# Shaping a nanobody against a TPM domain-containing protein

The target is a TPM domain-containing protein from Schleiferiaceae.

Target sequence: MLSDFLTSEEIERIEKAIEEAECVTSGEIRIHITSKHDYDDILLAAVDKFAELGMDNTQEHNGVLIFICPARKEFAIIGDEGINRLVGQDFWDATRDVMLAEFKKGLFANGIIKGVKQAGESLAKFFPGKKSSVNELPNHISYD

Starting nanobody, numbered sequentially rather than by an antibody scheme: EVQLVESGGGLVQAGGSLRLSCVASGITYIPLASAWYRQPPGNERDWVATIYGNRIRSADSVKGRFTVSRDNAKNTLYLQMNSLEPEDTATYYCWDYTTRIWGQGTLVTVSS

Here is the predicted structure of the unmutated complex.
């Protein structure tokens, strides 16, 4: 199981960061870490996993998947169509940059945490948090 | 219920062009992603192209010749096929990533 990629303490920190990000945005953020590396295109692998996890079942279509493959040292950020119709291709650039900077140092949990925080801030401009917001997707990290 | 219906297939000479359509009915939202696949006679179904938002990915065998697009107002996915070759002969299917359903397919035959 890829749980050895992150310690229990690191997992708790990441899940806390997701909770905090979801306070500033109604967007629903999930992390998926895959041990599978036989895919050709990480974007398509991420899109397929997004759908498999049912992440398109939010009311505002505002789910976000951060899809990480440690073995290939790559990741993708996938938003649902509620986000895509409002933003351009460069919307995730800041999030990708902060994650990549930490990953290059070998600081994977920090990279994920900074990525989640940056994604929350970016999303807040279009999907601000509301006190009536309901968490529609699990916050725990998904693995395969 | 969501249904996908492909059309636009037919017989075309090598070097020619066709435009396939896939109309989705029963959809109340813009799909996350949509794809074209094809099944050559006697072979397995092969991926052709996917559109996710405004990003496109295509199989190497069709790059530069096939273009996928989507008209969200019409809930229609298109495949523009140019410079057709006999190897492009197949039944072409659309695929919806959200509902994970296939259309019925439309046959394209490319004569030499």
């Amino acid at each position: 199981m890829l749980s050895d990629f992150l310690t229990s303490e690191e997992i708790e920190r990441i899940e806390k960061a997701i909770e905090e990000a979801e306070c500033v945005t109604s967007g629903e953020i999930r992390i998926h870490i895959t041990s599978k590396h036989d895919y050709d295109d990480i974007l398509l692998a991420a899109v397929d996993k997004f759908a498999e996890l049912g992440m398109d079942n939010t009311q505002e279509h505002n789910g976000v998947l951060i899809f990480i493959c440690p073995a290939r040292k790559e990741f993708a950020i996938i938003g649902d169509e509620g986000i895509n119709r409002l933003v351009g291709q460069d919307f995730w650039d800041a999030t990708r940059d902060v994650m990549l900077a930490e990953f290059k140092k070998g600081l994977f949990a920090n990279g994920i945490i900074k990525g989640v925080k940056q994604a929350g801030e970016s999303l807040a401009k279009f999907f601000p948090g509301k006190k009536s917001s309901v968490n529609e997707l699990p916050n725990h990290i998904s693995y395969d | 219920e969501v249904q996908l219906v492909e059309s636009g297939g037919g017989l075309v000479q090598a070097g020619g062009s066709l435009r396939l359509s896939c109309v989705a009915s029963g959809i109340t939202y813009i799909p996350l992603a949509s794809a074209w696949y094809r099944q050559p006679p006697g072979n397995e179904r092969d991926w052709v192209a996917t559109i996710y938002g405004n990003r496109i990915r295509s199989a190497d065998s069709v790059k530069g010749r096939f273009t996928v697009s989507r008209d969200n107002a019409k809930n229609t996915l298109y495949l523009q096929m140019n410079s057709l070759e006999p190897e492009d002969t197949a039944t072409y299917y659309c695929w919806d990533y959200t509902t994970r359903i296939w259309g019925q397919g439309t046959l394209v035959t490319v004569s030499s």

Every structure and binding outcome here is computed, not measured.

## 1. Arg55Ser

In the binder's CDR2, Arg55 rests against target Leu43, close to the like charge of target Arg96. Might the Arg55Ser variant be expected to bind more poorly?

No; binding should be similar, so the starting design remains the incumbent, the best so far. Serine only grazes Leu43, and relief from repulsion may offset the lost packing.

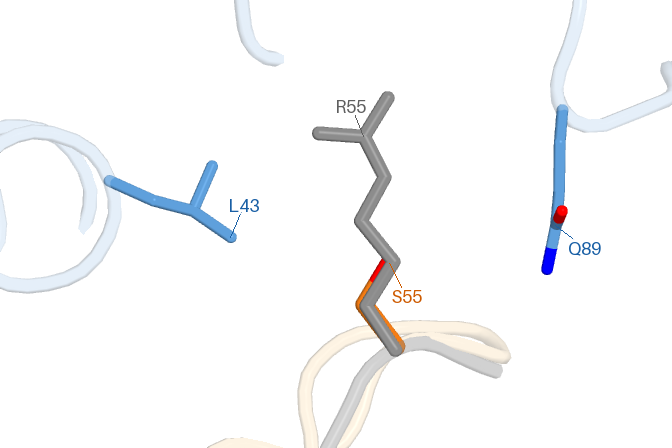
Arg55Ser, with the old side chain in gray, the new one in orange, and target Leu43 and Gln89 in blue. In every panel, a dashed line is a polar contact in that particular model; the text counts only contacts that most of the models share.

## 2. Thr50Glu

Thr50 in CDR2 lies against target Leu44. Does the Thr50Glu variant retain less predicted affinity than the incumbent?

Yes, far less. No reliable pose emerges, so the new contacts are unknown. A longer, charged side chain probably fits badly against a nonpolar leucine.

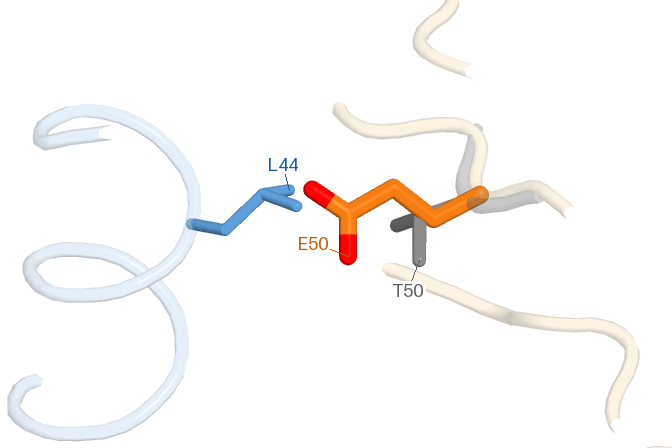
Thr50Glu laid onto the incumbent's pose, beside target Leu44.

## 3. Arg100Leu

Arg100 in CDR3 forms a salt bridge with target Asp48. Tighter or looser predicted binding after Arg100Leu?

Much looser, and the variant cannot be placed on the target with confidence. Leucine has no charge to pair with Asp48, which suggests that the bridge is an anchor.

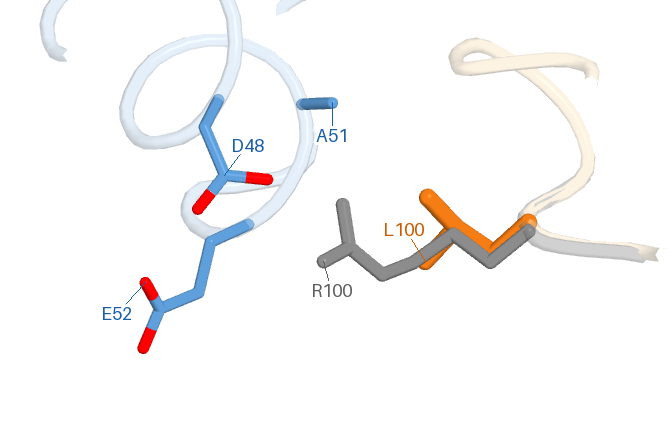
Arg100Leu laid onto the incumbent's pose, with target Asp48, Ala51 and Glu52.

## 4. Gly53Ser

Gly53 in CDR2 just brushes target Glu81 and Asn84. Should we expect poorer binding from Gly53Ser?

No; it should bind about as well, and glycine stays. Serine settles against Asn84, while binder Leu32 loses contact with target Val47. The gain and loss may cancel.

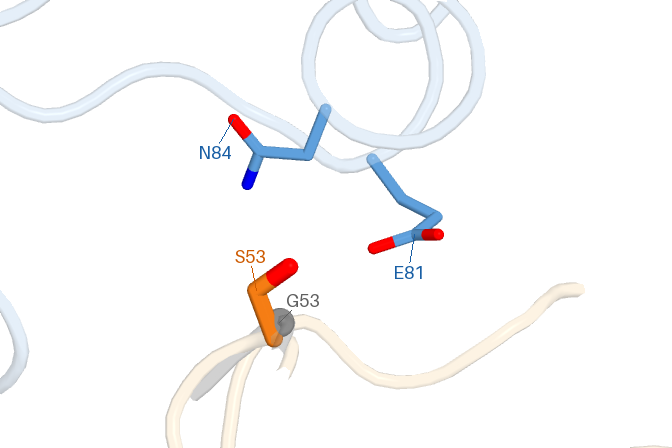
Gly53Ser with target Glu81 and Asn84.

## 5. Arg100Asn

Binder Arg100 pairs with Asp48 on a target helix. Does the Arg100Asn variant hold less computed affinity than the incumbent?

Yes, much less, with no dependable pose. Polar asparagine fares as badly as nonpolar leucine, so the position appears to need arginine's charge, its reach, or both.

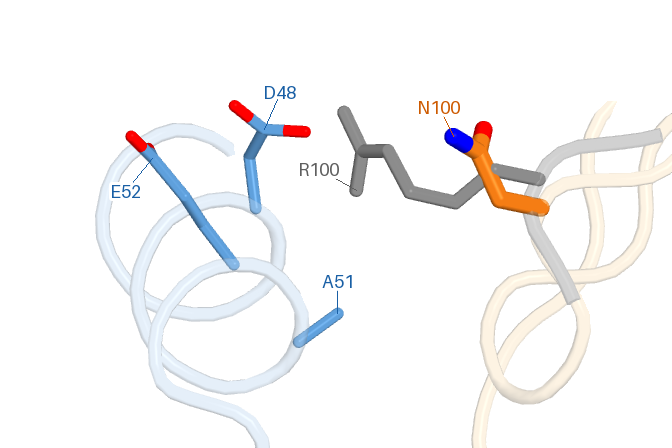
Arg100Asn laid onto the incumbent's pose, with target Asp48, Ala51 and Glu52.

## 6. Tyr52Trp

Tyr52 in CDR2 nestles among target Leu43, Val47 and Ile78 and hydrogen-bonds to the backbone of target Gly79. Is modeled binding tighter or looser after Tyr52Trp?

Far looser. The variant finds no convincing placement. Tryptophan is bulkier and lacks tyrosine's hydroxyl, so it probably cannot reproduce that combination of fit and bonding.

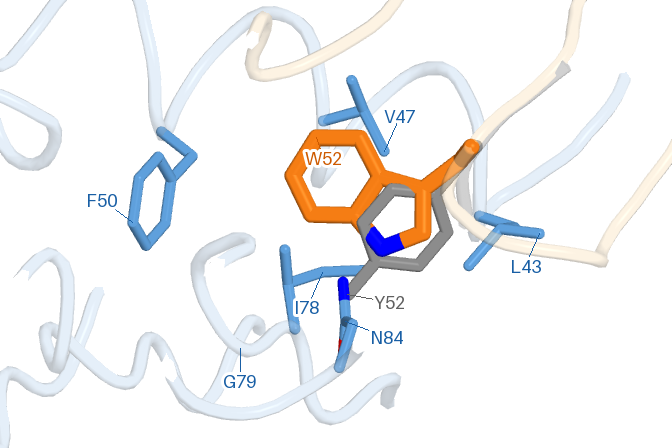
Tyr52Trp laid onto the incumbent's pose, with target residues including Leu43, Val47, Ile78 and Gly79.

## 7. Arg55Ile

Binder Arg55 touches target Leu43 and sits near target Arg96. Might the Arg55Ile variant be expected to bind more poorly?

No; it should bind better, and it becomes the incumbent. Isoleucine contacts target Leu43 and Gln89, though binder Arg57 leaves Leu43. Since serine removes the charge without benefit, the gain likely depends on supplying nonpolar packing as well.

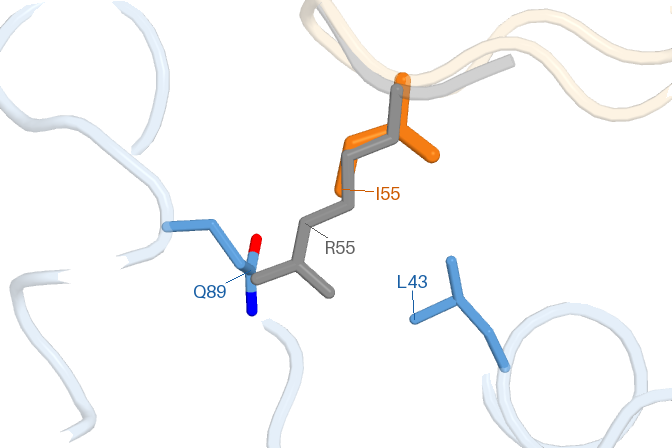
Arg55Ile with target Leu43 and Gln89.

## 8. Tyr52Trp alongside Ile55

In the new incumbent, binder Tyr52 keeps its earlier contacts and also hydrogen-bonds to target Asn84. Does the Tyr52Trp variant retain less predicted affinity in this setting?

Yes, far less. Tryptophan still meets target Leu43, Val47 and Ile78, but both hydrogen bonds vanish and binder Ile55 comes off Leu43. Hydrophobic contact alone seems insufficient, and the larger ring may crowd its neighbor.

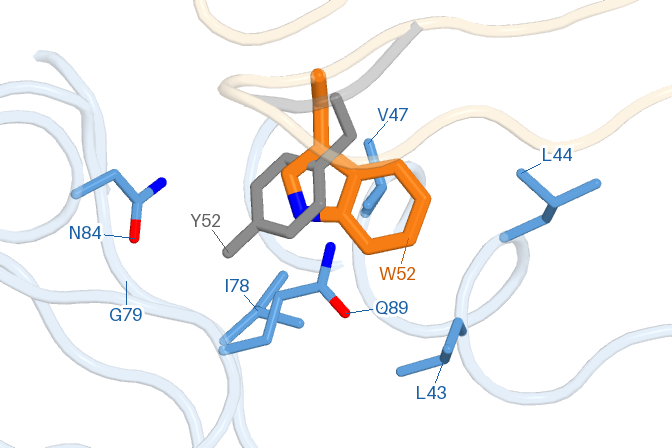
Tyr52Trp with target residues including Leu43, Val47, Ile78, Gly79 and Asn84.

## 9. Ala33Thr

Ala33 in CDR1 makes glancing contact with target Val47. Tighter or looser predicted binding after Ala33Thr?

Much looser. Threonine presses against Val47, but binder Ile30 loses target Glu81. The branched side chain may take up too much room and displace the loop.

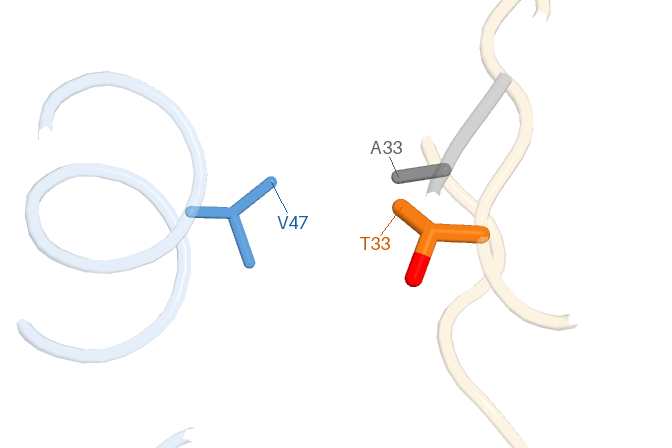
Ala33Thr with target Val47.

## 10. Leu32Arg

Leu32 in CDR1 leans on target Phe50. Would Leu32Arg be expected to weaken binding?

Yes, much poorer binding is expected. Arginine forms a salt bridge with target Asp80 and touches target Glu81, but the pose shifts and binder Thr98 loses target Asp56. The new bridge apparently cannot repay these changes and the loss of Phe50 packing.

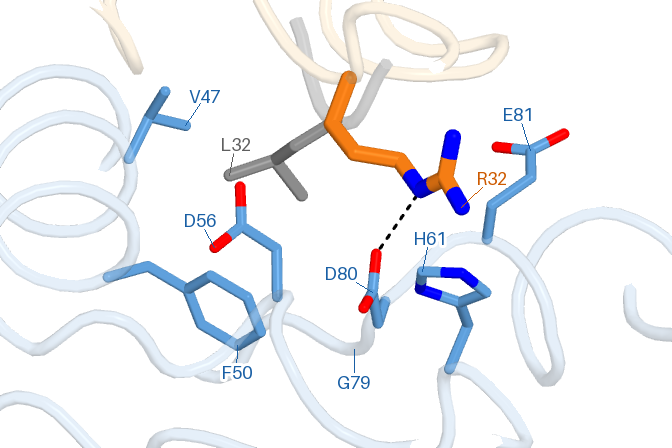
Leu32Arg with target residues including Phe50, Asp56, Asp80 and Glu81.

## 11. Ile30Arg

Ile30 in CDR1 lies along target Glu81. Does the Ile30Arg variant retain less modeled affinity than the incumbent?

No, it retains about the same, and isoleucine stays. Arginine keeps the contact and adds a salt bridge to Glu81. The cost of stripping water from the charges may cancel their attraction.

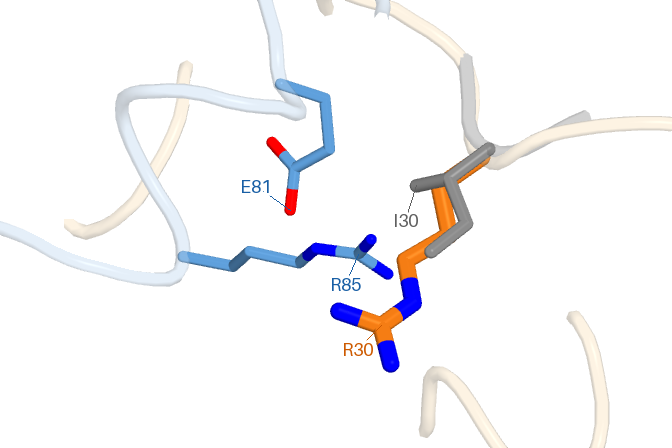
Ile30Arg with target Glu81 and Arg85.

## 12. Tyr29Trp

Tyr29 in CDR1 rests on target His61. Is computed binding tighter or looser after Tyr29Trp?

Neither, really, and the incumbent stands. Tryptophan makes no lasting contact with the target, suggesting that the His61 contact contributes little.

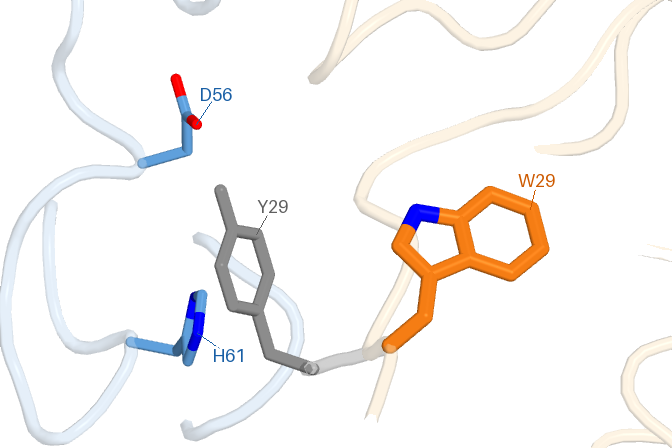
Tyr29Trp with target Asp56 and His61.

## 13. Leu32Val

Binder Leu32 meets the ring of target Phe50. Might the Leu32Val variant be expected to bind more poorly?

No; binding should be similar, and leucine is kept. Valine preserves the nonpolar contact with Phe50, which may be enough. Binder Tyr52 loses its hydrogen bond to target Asn84, so that bond looks dispensable.

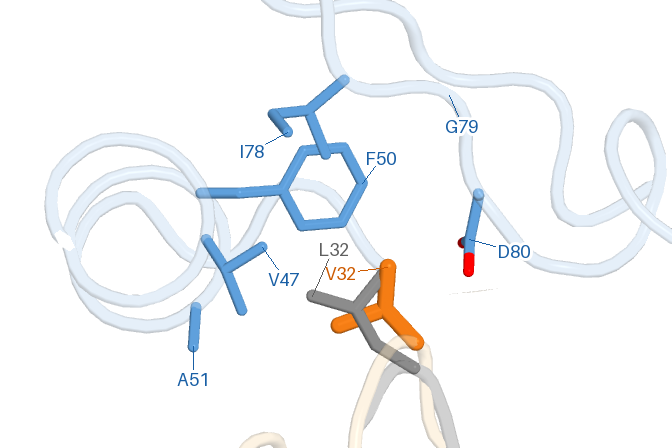
Leu32Val with target residues including Val47, Phe50 and Ala51.

## 14. Tyr52His

Binder Tyr52 contacts target Leu43, Val47 and Ile78 and hydrogen-bonds to target Gly79 and Asn84. Does the Tyr52His variant keep less predicted affinity than the incumbent?

Yes, far less. Histidine holds Ile78 and the Gly79 backbone bond but gives up the rest. Binder Ile55, Arg57 and Thr98 each lose a contact, while binder Ala33 gains Val47 and Arg57 regains Leu43. The backbone bond seems insufficient without a ring that fills the hydrophobic patch.

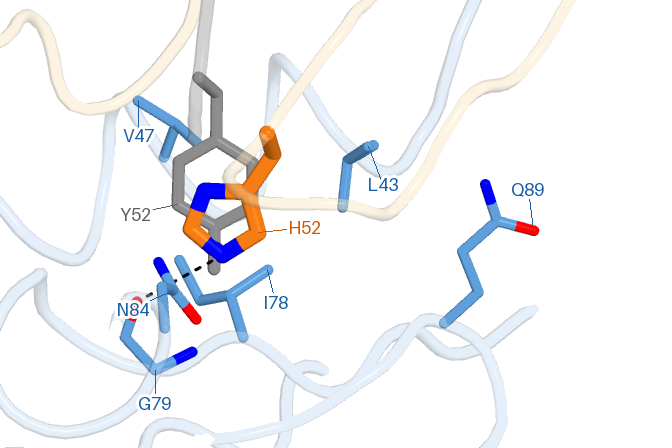
Tyr52His with target residues including Leu43, Val47, Ile78 and Gly79.

## 15. Tyr29Ser

Binder Tyr29 touches His61 in a target loop. Tighter or looser modeled binding after Tyr29Ser?

Neither, really, so tyrosine remains. Serine scarcely reaches His61. With both a larger and a smaller residue tolerated, this position appears peripheral.

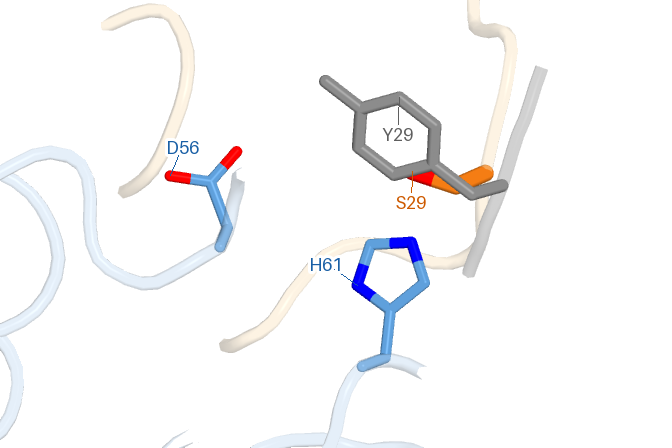
Tyr29Ser with target Asp56 and His61.

## 16. Leu32Asp

Binder Leu32 sits against Phe50 on a target helix. Should we expect poorer binding from Leu32Asp?

Yes, binding should be far poorer. Aspartate leaves Phe50 and lies near the like charges of target Asp80 and Glu81, touching the latter. Binder Ile30 and Thr98 lose target Glu81 and Asp56, respectively. Repulsion probably compounds the loss of nonpolar packing.

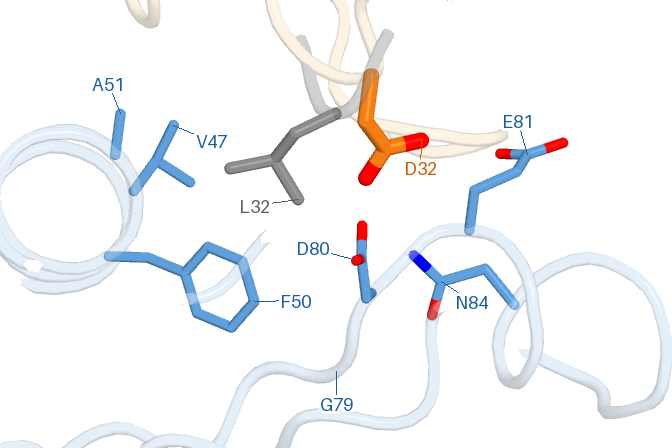
Leu32Asp with target residues including Phe50, Asp80 and Glu81.

## 17. Ala33Gly

Binder Ala33 lightly touches target Val47. Does the Ala33Gly variant retain less computed affinity than the incumbent?

Yes, it retains less. Glycine has no stable target contact, and binder Tyr52 loses target Leu43, although binder Ile30 gains target His61. Glycine may loosen the loop; given the larger penalty for threonine, alanine seems about the size that fits.

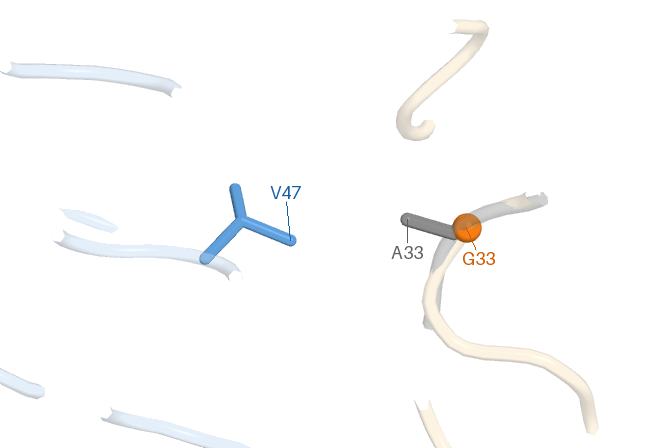
Ala33Gly with target Val47.

## 18. Leu32Phe

Binder Leu32 makes its contact with target Phe50. Tighter or looser predicted binding after Leu32Phe?

Tighter, and this variant becomes the incumbent. Phenylalanine keeps Phe50 and also reaches target Val47, Ala51, Asp56 and Asp80. Binder Arg57 returns to target Leu43, while binder Tyr52 loses its hydrogen bond to target Asn84. The broad, uncharged ring likely fills space that leucine and valine leave open.

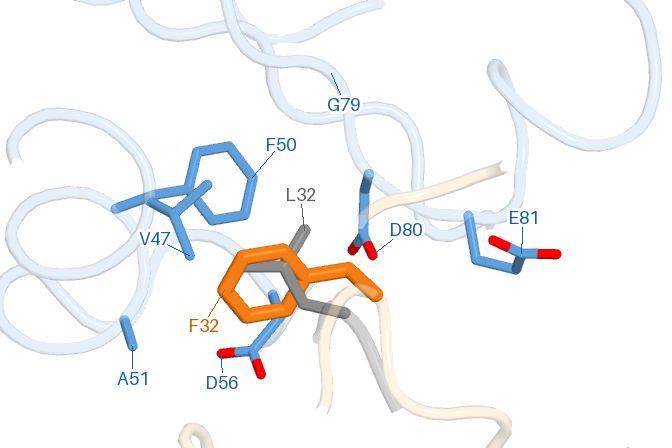
Leu32Phe with target residues including Val47, Phe50, Ala51, Asp56 and Asp80.

## What this target wants from a binder

The best design overall carries the substitutions Leu32Phe/Arg55Ile. It is predicted to bind far better than the starting nanobody, and its interface is modeled with confidence.

Final sequence: EVQLVESGGGLVQAGGSLRLSCVASGITYIPFASAWYRQPPGNERDWVATIYGNIIRSADSVKGRFTVSRDNAKNTLYLQMNSLEPEDTATYYCWDYTTRIWGQGTLVTVSS

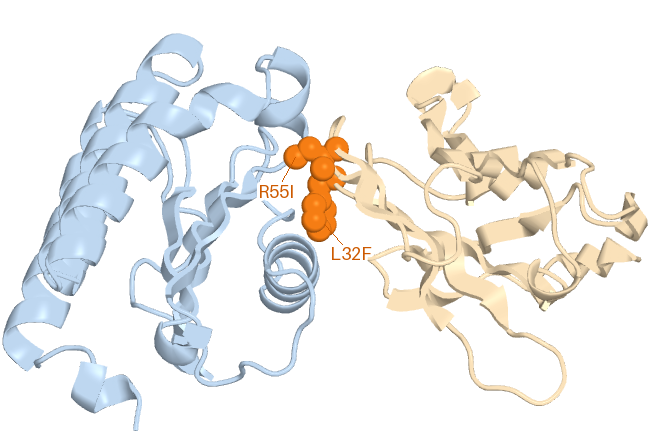
The final complex, with the target in pale blue, the binder in pale orange and the Leu32Phe/Arg55Ile side chains as orange spheres.

The predictions favor a binder that covers the target's hydrophobic patch of Leu43, Leu44, Val47, Phe50 and Ile78. Binder position 52 does best with tyrosine, which combines ring packing with a bond to the target's Gly79 backbone; neither tryptophan nor histidine can stand in. Position 32 prefers a nonpolar side chain, with phenylalanine the best of those tried. Position 55 favors isoleucine, and position 33 favors alanine over a larger or smaller residue. Binder Thr50 and framework Trp47 cover target Leu44.

Around this patch, the models pair binder Arg100 with target Asp48, a salt bridge that appears essential. Binder Arg57 bridges to target Asp41, binder Thr98 hydrogen-bonds to target Asp56, and binder Tyr97 lies against target Val47 and Asp48, though no variant tests these three or Trp47.

The predictions argue against either charge at binder position 32, glutamate at 50, and a neutral residue at 100. Positions 29, 30 and 53 tolerate the substitutions tried but gain nothing from them. Better nonpolar packing, with the existing salt bridges preserved, is favored over adding new ones.